User: Which surface of the TIGR03943 family protein from Sporomusa malonica does this antibody Fv cover?

Target: MTDINFTEVMFEVNSFPNDYVGKEIEITGFVLKDSTMTPTHFALAQYVIVCCSADASPYGLVCKYTTDYPADTWLTIRGTIQLEMQQNKNTTVVNVTTAESVPKPARPYIYPSM

Starting Fv: VH: QVQLQQSDAELVKPGASVKISCKASGYTFNDPGMHWAKQKPEQGLEWIGYIDAILELAKYNEKFKGKATLTADKSSSTAYMQLNSLTSEDSAVYFCKRQNDFHWGQGTTLTVSS VL: DIQMTQSPASLSVSVGETVTITCRASENLKNALAWYQQKQGKSPQLLVYAASNLGDGVPSRFSGSGSGTQYSLKINSLQSEDFGSYYCQHSRRVPITFGGGTRLEIK

Co-folded model of the target and the binder:
């Protein structure tokens, strides 16, 4: 997956998720968890750097899957995009059908061309 | 309580430019963006565009291309909308809004007057 | 652009009555439709998202229904605090568009 593909896909999905409900997606990233997520949910993210070498920002999607992975595990997942309402937030979620552990990339950061 | 704080009302002359700000409590890995809308008195709402603060990329309603420029400063969690070449038709209340939680800013009233 | 036709444009009713506001779209929205309430001088407040889901803290007298190109907001047993303007909004695709609004006045 190139930097352009990941960021282009995320930009489309995050800006107008309703166009993508029911569509299949394949994404690669690392597992990120926060204390508000249930055991069946985790984030799959990559770090994005837009300007100089300042702070990188995590960017990704929430995933729903029956298998729980340790934080920072790198996965390639395939699944279907859906929306879930939680705490008055309409969150884009990938309903995962397959997940595969992959090696951490040598350069685990994305530098968008724009 | 206050999740989105917009800048104060503006009174400007035709032909000038104005920059309206919208400060958020932060951006998350899966909700990176801010929408902007225009509302004239006794008229409906018009969507202006969307800015992704992590990617610093925007989508625009075709009607507002050239009129509005959307930017964001990730470090201050602030989105900006610049309106150029102001006319009386630009007099309106302008709102910012997060994608997922349906919260709107309090609005910024712009009055363009000779 | 998806055209959103909202009706009625205005309505004058008494407390306790039932009100139905409709929104018709020029294309199938696939339930990507929200309803907002706006009091004069205030920002819009969510009532319904995804056609039929009630926002948190919204009284149960509000309900949304519909699919495809036709959607409705219903207010049962109208209360005095329900006056104001109501808007439908689709988020199906770019650009987002809004219905023309319904001004609800209490007799």
């Amino acid at each position: 997956m190139t930097d352009i593909n990941f960021t282009e896909v995320m930009f489309e999905v995050n800006s107008f998720p309703n166009d993508y409900v029911g569509k299949e997606i394949e994404i690669t990233g690392f597992v990120l968890k926060d204390s508000t997520m249930t055991p069946t949910h985790f984030a799959l993210a990559q770090y994005v750097i837009v300007c100089c070498s300042a702070d990188a920002s995590p960017y990704g999607l929430v995933c729903k899957y029956t298998t729980d992975y340790p934080a920072d595990t790198w996965l390639t997942i395939r699944g279907t995009i859906q929306l879930e309402m939680q705490q008055n937030k309409n969150t884009t979620v990938v309903n995962v059908t397959t997940a595969e552990s992959v090696p951490k990339p040598a350069r685990p950061y994305i530098y968008p061309s724009m | 309580q206050v999740q989105l704080q917009q800048s104060d009302a503006e009174l400007v002359k035709p032909g000038a430019s104005v920059k309206i700000s919208c400060k958020a409590s932060g951006y998350t890995f899966n909700d990176p963006g801010m929408h902007w809308a225009k509302q004239k008195p006794e008229q409906g709402l018009e969507w202006i565009g969307y800015i992704d603060a992590i990617l610093e990329l925007a989508k625009y309603n075709e009607k507002f291309k050239g009129k509005a420029t959307l930017t964001a400063d990730k470090s201050s969690s602030t989105a900006y909308m610049q309106l150029n070449s102001l006319t009386s038709e630009d007099s309106a209340v302008y709102f910012c809004k997060r994608q997922n939680d349906f919260h709107w800013g309090q609005g910024t009233t712009l009055t363009v007057s000779s | 652009d998806i055209q959103m036709t909202q009706s009625p444009a205005s309505l004058s009713v008494s407390v306790g009555e039932t009100v139905t506001i409709t929104c018709r779209a020029s294309e199938n929205l696939k339930n990507a439709l929200a309803w907002y309430q706006q009091k004069q001088g205030k920002s819009p407040q969510l009532l319904v998202y995804a056609a039929s889901n009630l926002g948190d803290g919204v009284p149960s007298r509000f309900s949304g229904s519909g699919s495809g190109t036709q959607y409705s907001l219903k207010i049962n047993s109208l209360q005095s605090e329900d006056f104001g303007s109501y808007y439908c909004q689709h988020s199906r695709r770019v650009p987002i568009t809004f219905g023309g609004g319904t001004r609800l006045e209490i007799k």

Reply: It covers a helical stretch around target F11, strands around target Y59, and a patch from target M85 to N90. VH F29 lies against the strands, CDR-H2 gathers around target F11 and Y59, CDR-H3 meets the patch, and CDR-L3 reaches target F16, N18 and D19.

Every structure and binding outcome here is a prediction, with no measurement behind it. Binder residues carry VH or VL, and all others belong to the target. Numbering is sequential along each chain.

User: How does a candidate with VH D52->L, VH L57->Q and VL I96->Y fare?

Reply: It ranks lower than the start, which remains the running best. In CDR-H2, VH L52 still touches F11 but cannot make the aspartate's hydrogen bond to Y59, and VH Q57 loses M114. VL Y96 gains contact with F16, apparently too little to compensate, though the three effects cannot be separated.

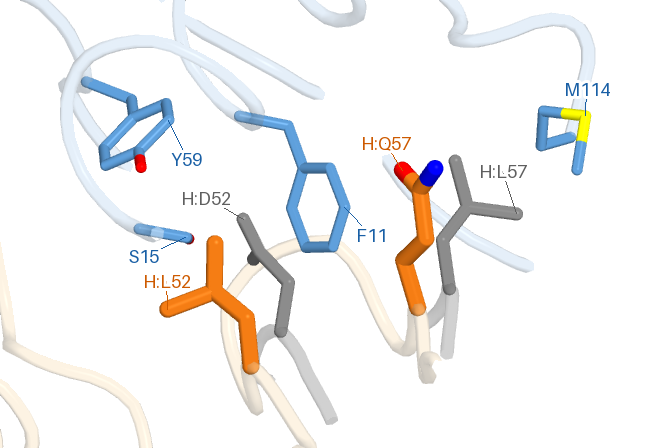
VH D52->L and VH L57->Q near target F11, Y59 and M114, with old side chains gray, new ones orange and target residues blue. Each close-up shows one of several predicted models, with close polar atoms joined by dashes; the description keeps to bonds found in a majority of the models.

User: What about VH P32->E, VH L55->A and VL I96->T?

Reply: Predicted affinity is far lower. VH P32 in CDR-H1 rests against N14 and Y59, whereas glutamate only grazes Y59. Shortening VH L55 gives up T7 and P112, and neither residue at VL 96 makes steady contact. Thinner nonpolar cover around Y59 is a plausible cause.

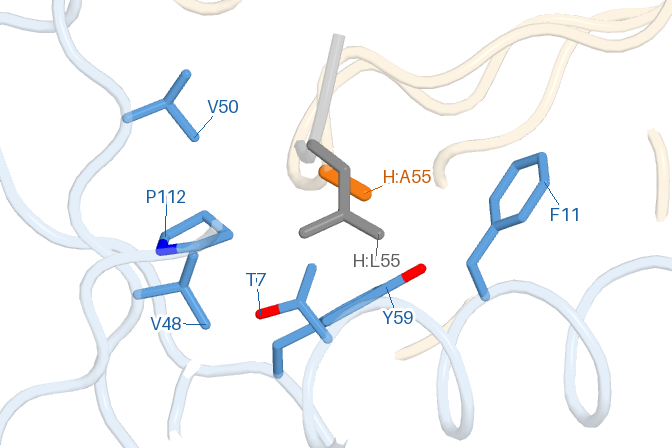
VH L55->A among target T7, F11, Y59 and P112.

User: And VH E56->F, VH D101->N and VH F102->W?

Reply: This candidate ranks lower. VH F56 touches V50 just as the glutamate does. In CDR-H3, VH W102 adds a backbone hydrogen bond with N88, but VH N101 loses the aspartate's contact with K89. Removing an acid beside that lysine may outweigh the gain.

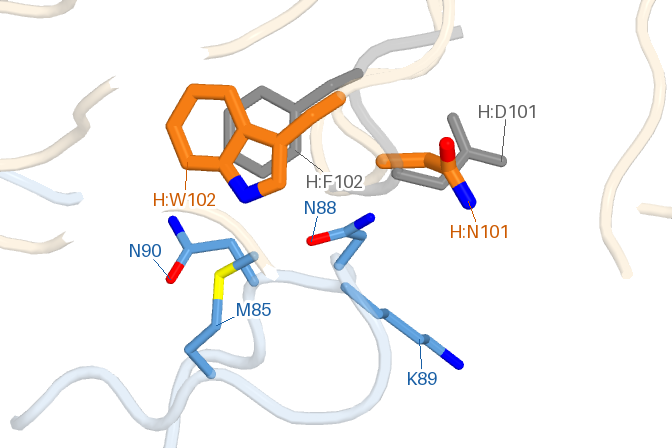
VH F102->W and VH D101->N beside target M85, N88, K89 and N90.

User: What happens with VH N30->S, VH L57->R and VL S91->D?

Reply: Predicted affinity is higher, making this the running best. VH S30 stays marginal, VH R57 keeps F11 but loses M114, and VL D91 preserves the hydrogen bonds to N18. Arginine may suit the nearby acidic E8, but the contacts give no clear explanation.

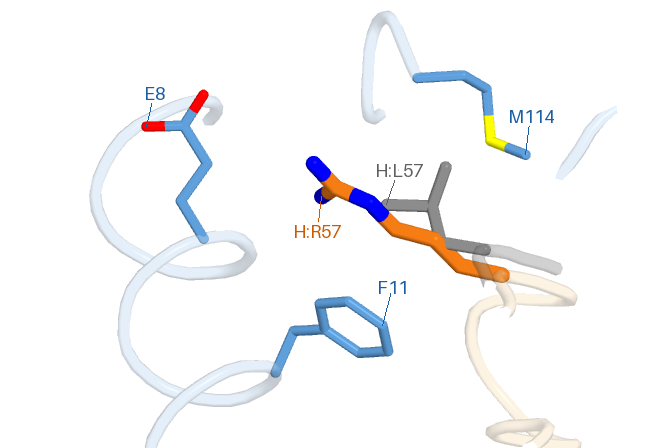
VH L57->R with target E8, F11 and M114.

User: From there, what does VH D101->R do alone?

Reply: It ranks far lower. The Fv adopts a different pose, with the arginine brushing S113 and M114 instead of lying near N88 and K89. Reversing the charge beside K89 probably disfavors the original placement.

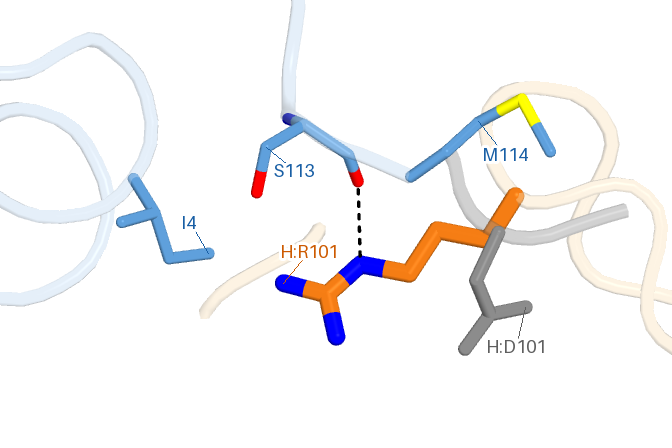
VH D101->R near target I4, S113 and M114, with the old binder laid onto the new pose.

User: How about VL V94->G?

Reply: It ranks higher and is carried forward. Removing this CDR-L3 side chain gives up most of its contact with F16, while VL R92 gains a backbone hydrogen bond with D19. Glycine's flexibility and small size may let the loop settle closer to that aspartate.

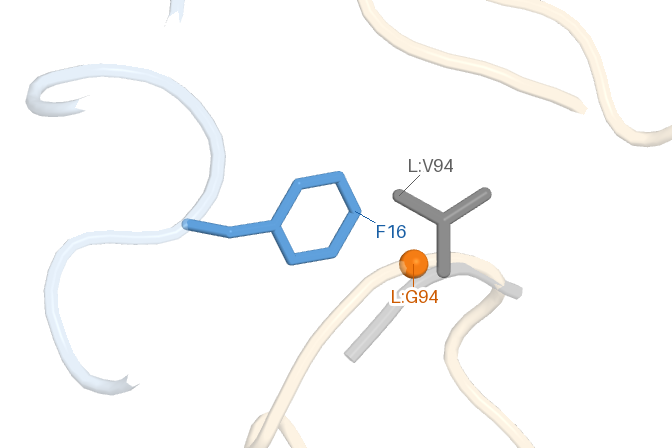
VL V94->G beside target F16.

User: What comes of VH D52->S, VH I54->V and VH L55->F?

Reply: Predicted affinity is far lower than for the running best. VH V54 adds V48 and VH F55 reaches P112, but VH S52 loses the hydrogen bond to Y59, and VH P32 comes away from N14 and Y59. The extra nonpolar contacts seem a poor substitute for that arrangement.

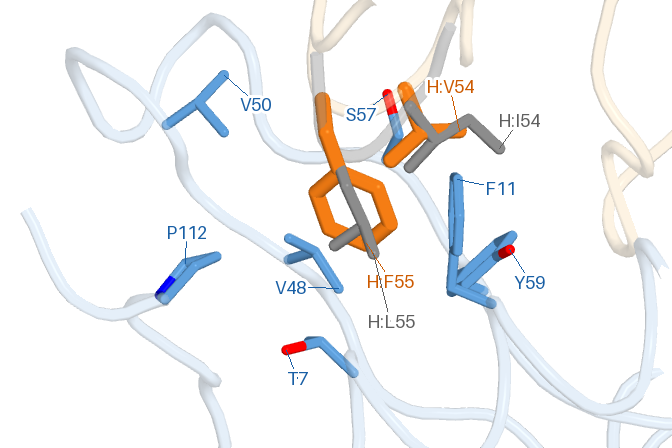
VH L55->F and VH I54->V near target F11, V48, Y59 and P112.

User: And VH Y50->R, VH A58->N and VH N100->G?

Reply: The rank is about the same, so the running best stays. VH R50 exchanges the tyrosine's contact with F11 for hydrogen bonds to S15 and the N14 backbone, perhaps an even trade. VH 58 remains peripheral. VH G100 keeps the backbone bond with N90, which needs no side chain.

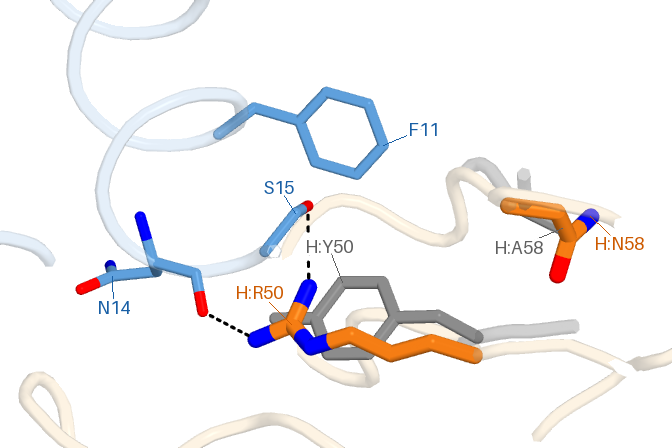
VH Y50->R and VH A58->N with target F11, N14 and S15.

User: What about VH T28->S, VL A32->Y and VL G55->A?

Reply: Predicted affinity is essentially unchanged, and none is kept. VH 28 has no steady contact either way, VL 55 only skims N88, and the larger VL Y32 in CDR-L1 meets N18, as alanine already does.

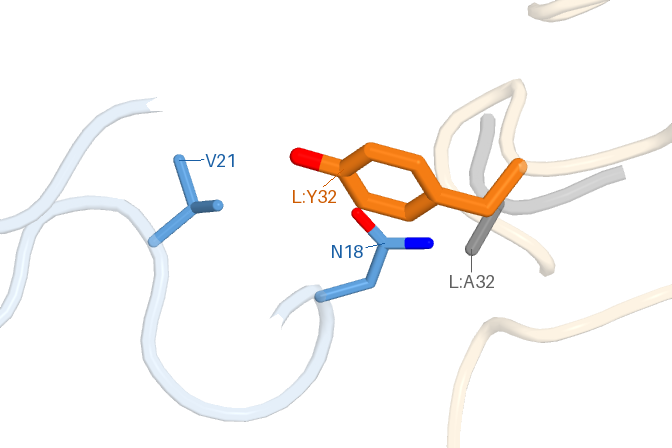
VL A32->Y near target N18 and V21.

User: How do VH E56->G, VL P95->R and VL I96->W fare?

Reply: The candidate ranks higher and becomes the running best. The mutated residues do not explain this directly: VH G56 loses V50, VL R95 only grazes F16, and VL W96 touches F16 less than isoleucine does. Elsewhere, VH F29 trades M37 for A45 and L61, and VH H35 gains a hydrogen bond to the S15 backbone, although VL R92 loses its backbone bond with D19. The benefit may come from how the loops settle.

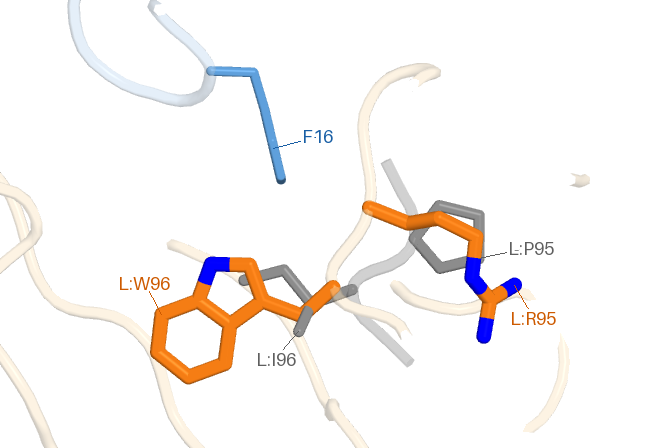
VL I96->W and VL P95->R beside target F16.

User: What does VH S30->G do?

Reply: It ranks about level and is not adopted. Serine lightly touches N14, V62 and T91, and glycine is similarly loose near N14 and G60. The hydroxyl appears to contribute little.

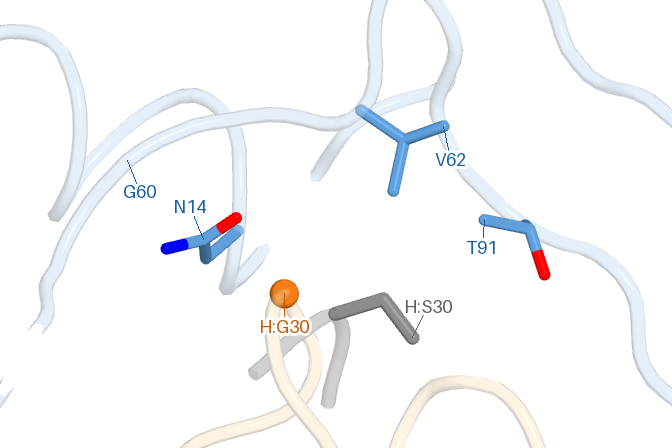
VH S30->G among target N14, G60, V62 and T91.

User: And VH S30->K with VH D101->V and VL R92->N?

Reply: Predicted affinity is far lower. VH K30 gains a salt bridge with D34, but the running best's bridges from VH D101 to K89 and from VL R92 to D19 disappear. VH F29 also loses A45, P58 and V62. Both the lost charge pairs and the disturbed ring could contribute.

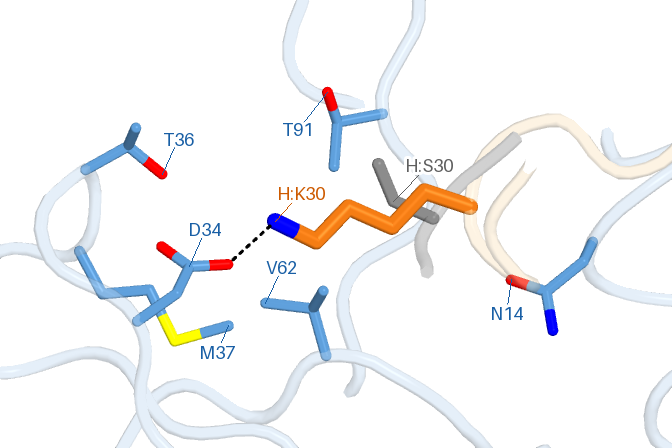
VH S30->K near target N14, D34 and V62.

User: What about VH Y50->D alone?

Reply: It ranks lower. Aspartate hydrogen-bonds to S15 but leaves F11, and VH K59 loses its salt bridge with E12. Since the earlier arginine candidate also gives up F11 here yet holds its rank, the short reach or negative charge may matter more than the missing ring.

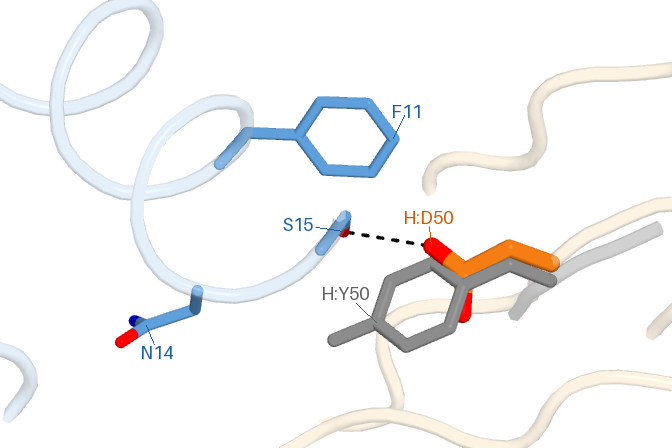
VH Y50->D with target F11, N14 and S15.

User: How does VH S30->F do with VH I54->L and VL G94->R?

Reply: Predicted affinity is lower. VH F30 spreads over the strands, VH L54 adds V48, and VL R94 pairs with E12. Meanwhile VH F29 loses A45, L61 and V62, suggesting that the neighboring rings compete for one surface. Giving up the glycine at VL 94 may also cost something.

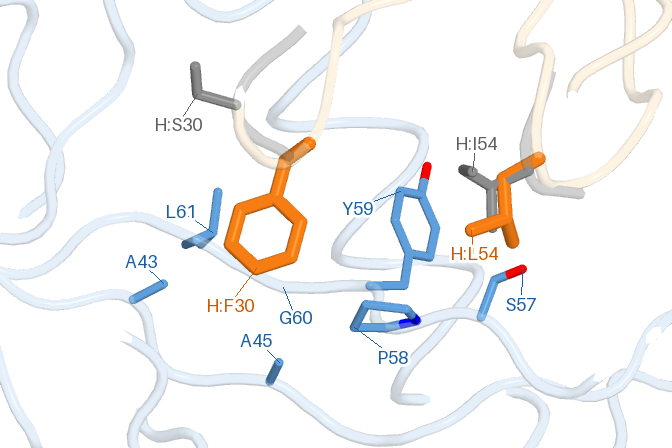
VH S30->F and VH I54->L against target A43, A45, S57, Y59 and L61.

User: What happens with VH F29->H, VH I54->F and VL G94->M?

Reply: This candidate ranks far lower. The pose shifts, and VH H29 touches only L32 in place of phenylalanine's broad seat on A43, A45 and P58 through V62. VH F54 adds V48 and P58, while VL M94 trades a backbone bond to D19 for contact with F11 and F16. The more polar histidine probably suits the strands poorly, though its effect is not isolated.

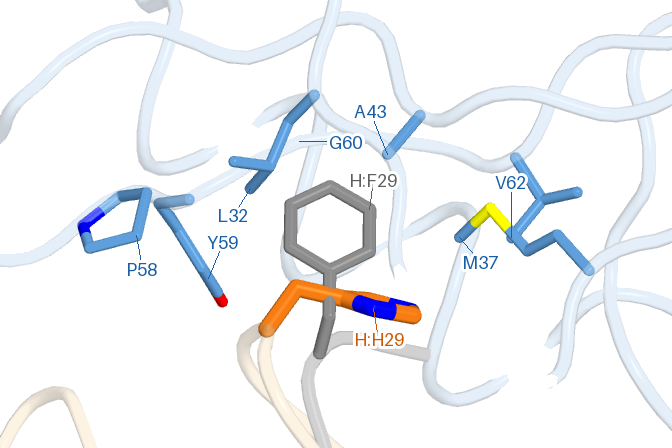
VH F29->H near target L32, A43, P58, Y59 and V62.

User: And VH D52->V, VH I54->Y and VL R92->H?

Reply: Predicted affinity is far lower. VH Y54 keeps S57 and Y59, but VH V52 loses Y59 and its hydrogen bond, VL H92 lets go of N18 and D19, and the pose moves. Removing polar anchors from both chains is a likely reason.

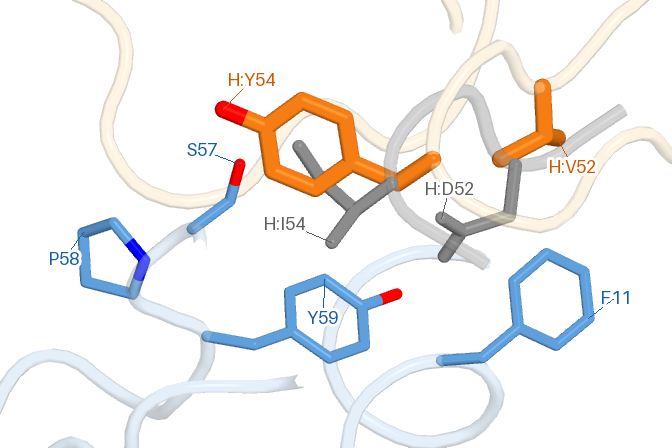
VH I54->Y and VH D52->V with target F11, S57, P58 and Y59.

User: Which design is best overall?

Reply: The one carrying VH N30->S, VH E56->G, VH L57->R, VL S91->D, VL V94->G, VL P95->R and VL I96->W. It ranks far higher than the start, and its interface is predicted with confidence.

Final Fv: VH: QVQLQQSDAELVKPGASVKISCKASGYTFSDPGMHWAKQKPEQGLEWIGYIDAILGRAKYNEKFKGKATLTADKSSSTAYMQLNSLTSEDSAVYFCKRQNDFHWGQGTTLTVSS VL: DIQMTQSPASLSVSVGETVTITCRASENLKNALAWYQQKQGKSPQLLVYAASNLGDGVPSRFSGSGSGTQYSLKINSLQSEDFGSYYCQHDRRGRWTFGGGTRLEIK

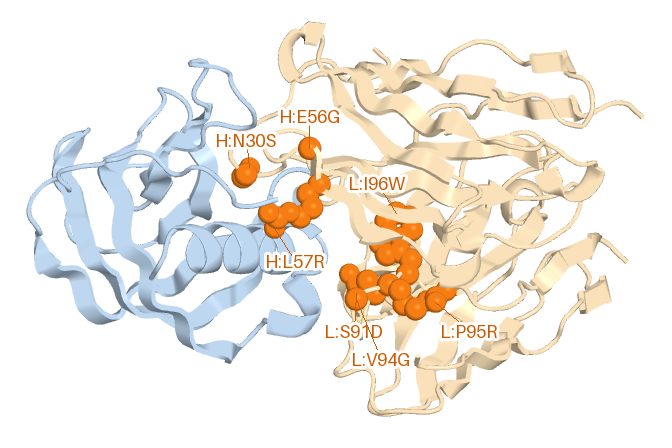
The whole final complex, with the target pale blue, the binder pale orange and side chains that differ from the start as orange spheres.

User: What does this target want from a binder?

Reply: The predictions favor a nonpolar ring at VH 29 on the strands, with a small neighbor at VH 30. Around target F11 and Y59, they favor VH P32, aliphatic side chains at VH 54 and VH 55, a large residue such as tyrosine at VH 50, and a hydrogen-bonding aspartate at VH 52. Most of these preferences are inferred from combined mutations.

Around that core, they favor complementary charges: VH D101 with K89, VL R92 with D19, VH K59 with E12 and VH R57 with E8. Glycine suits VL 94, where the backbone bonds to D19.

They disfavor arginine at VH 101 and aspartate at VH 50, each seen alone. They also disfavor combinations that crowd VH F29 or give up the hydrogen bond to Y59, even when new contacts appear elsewhere.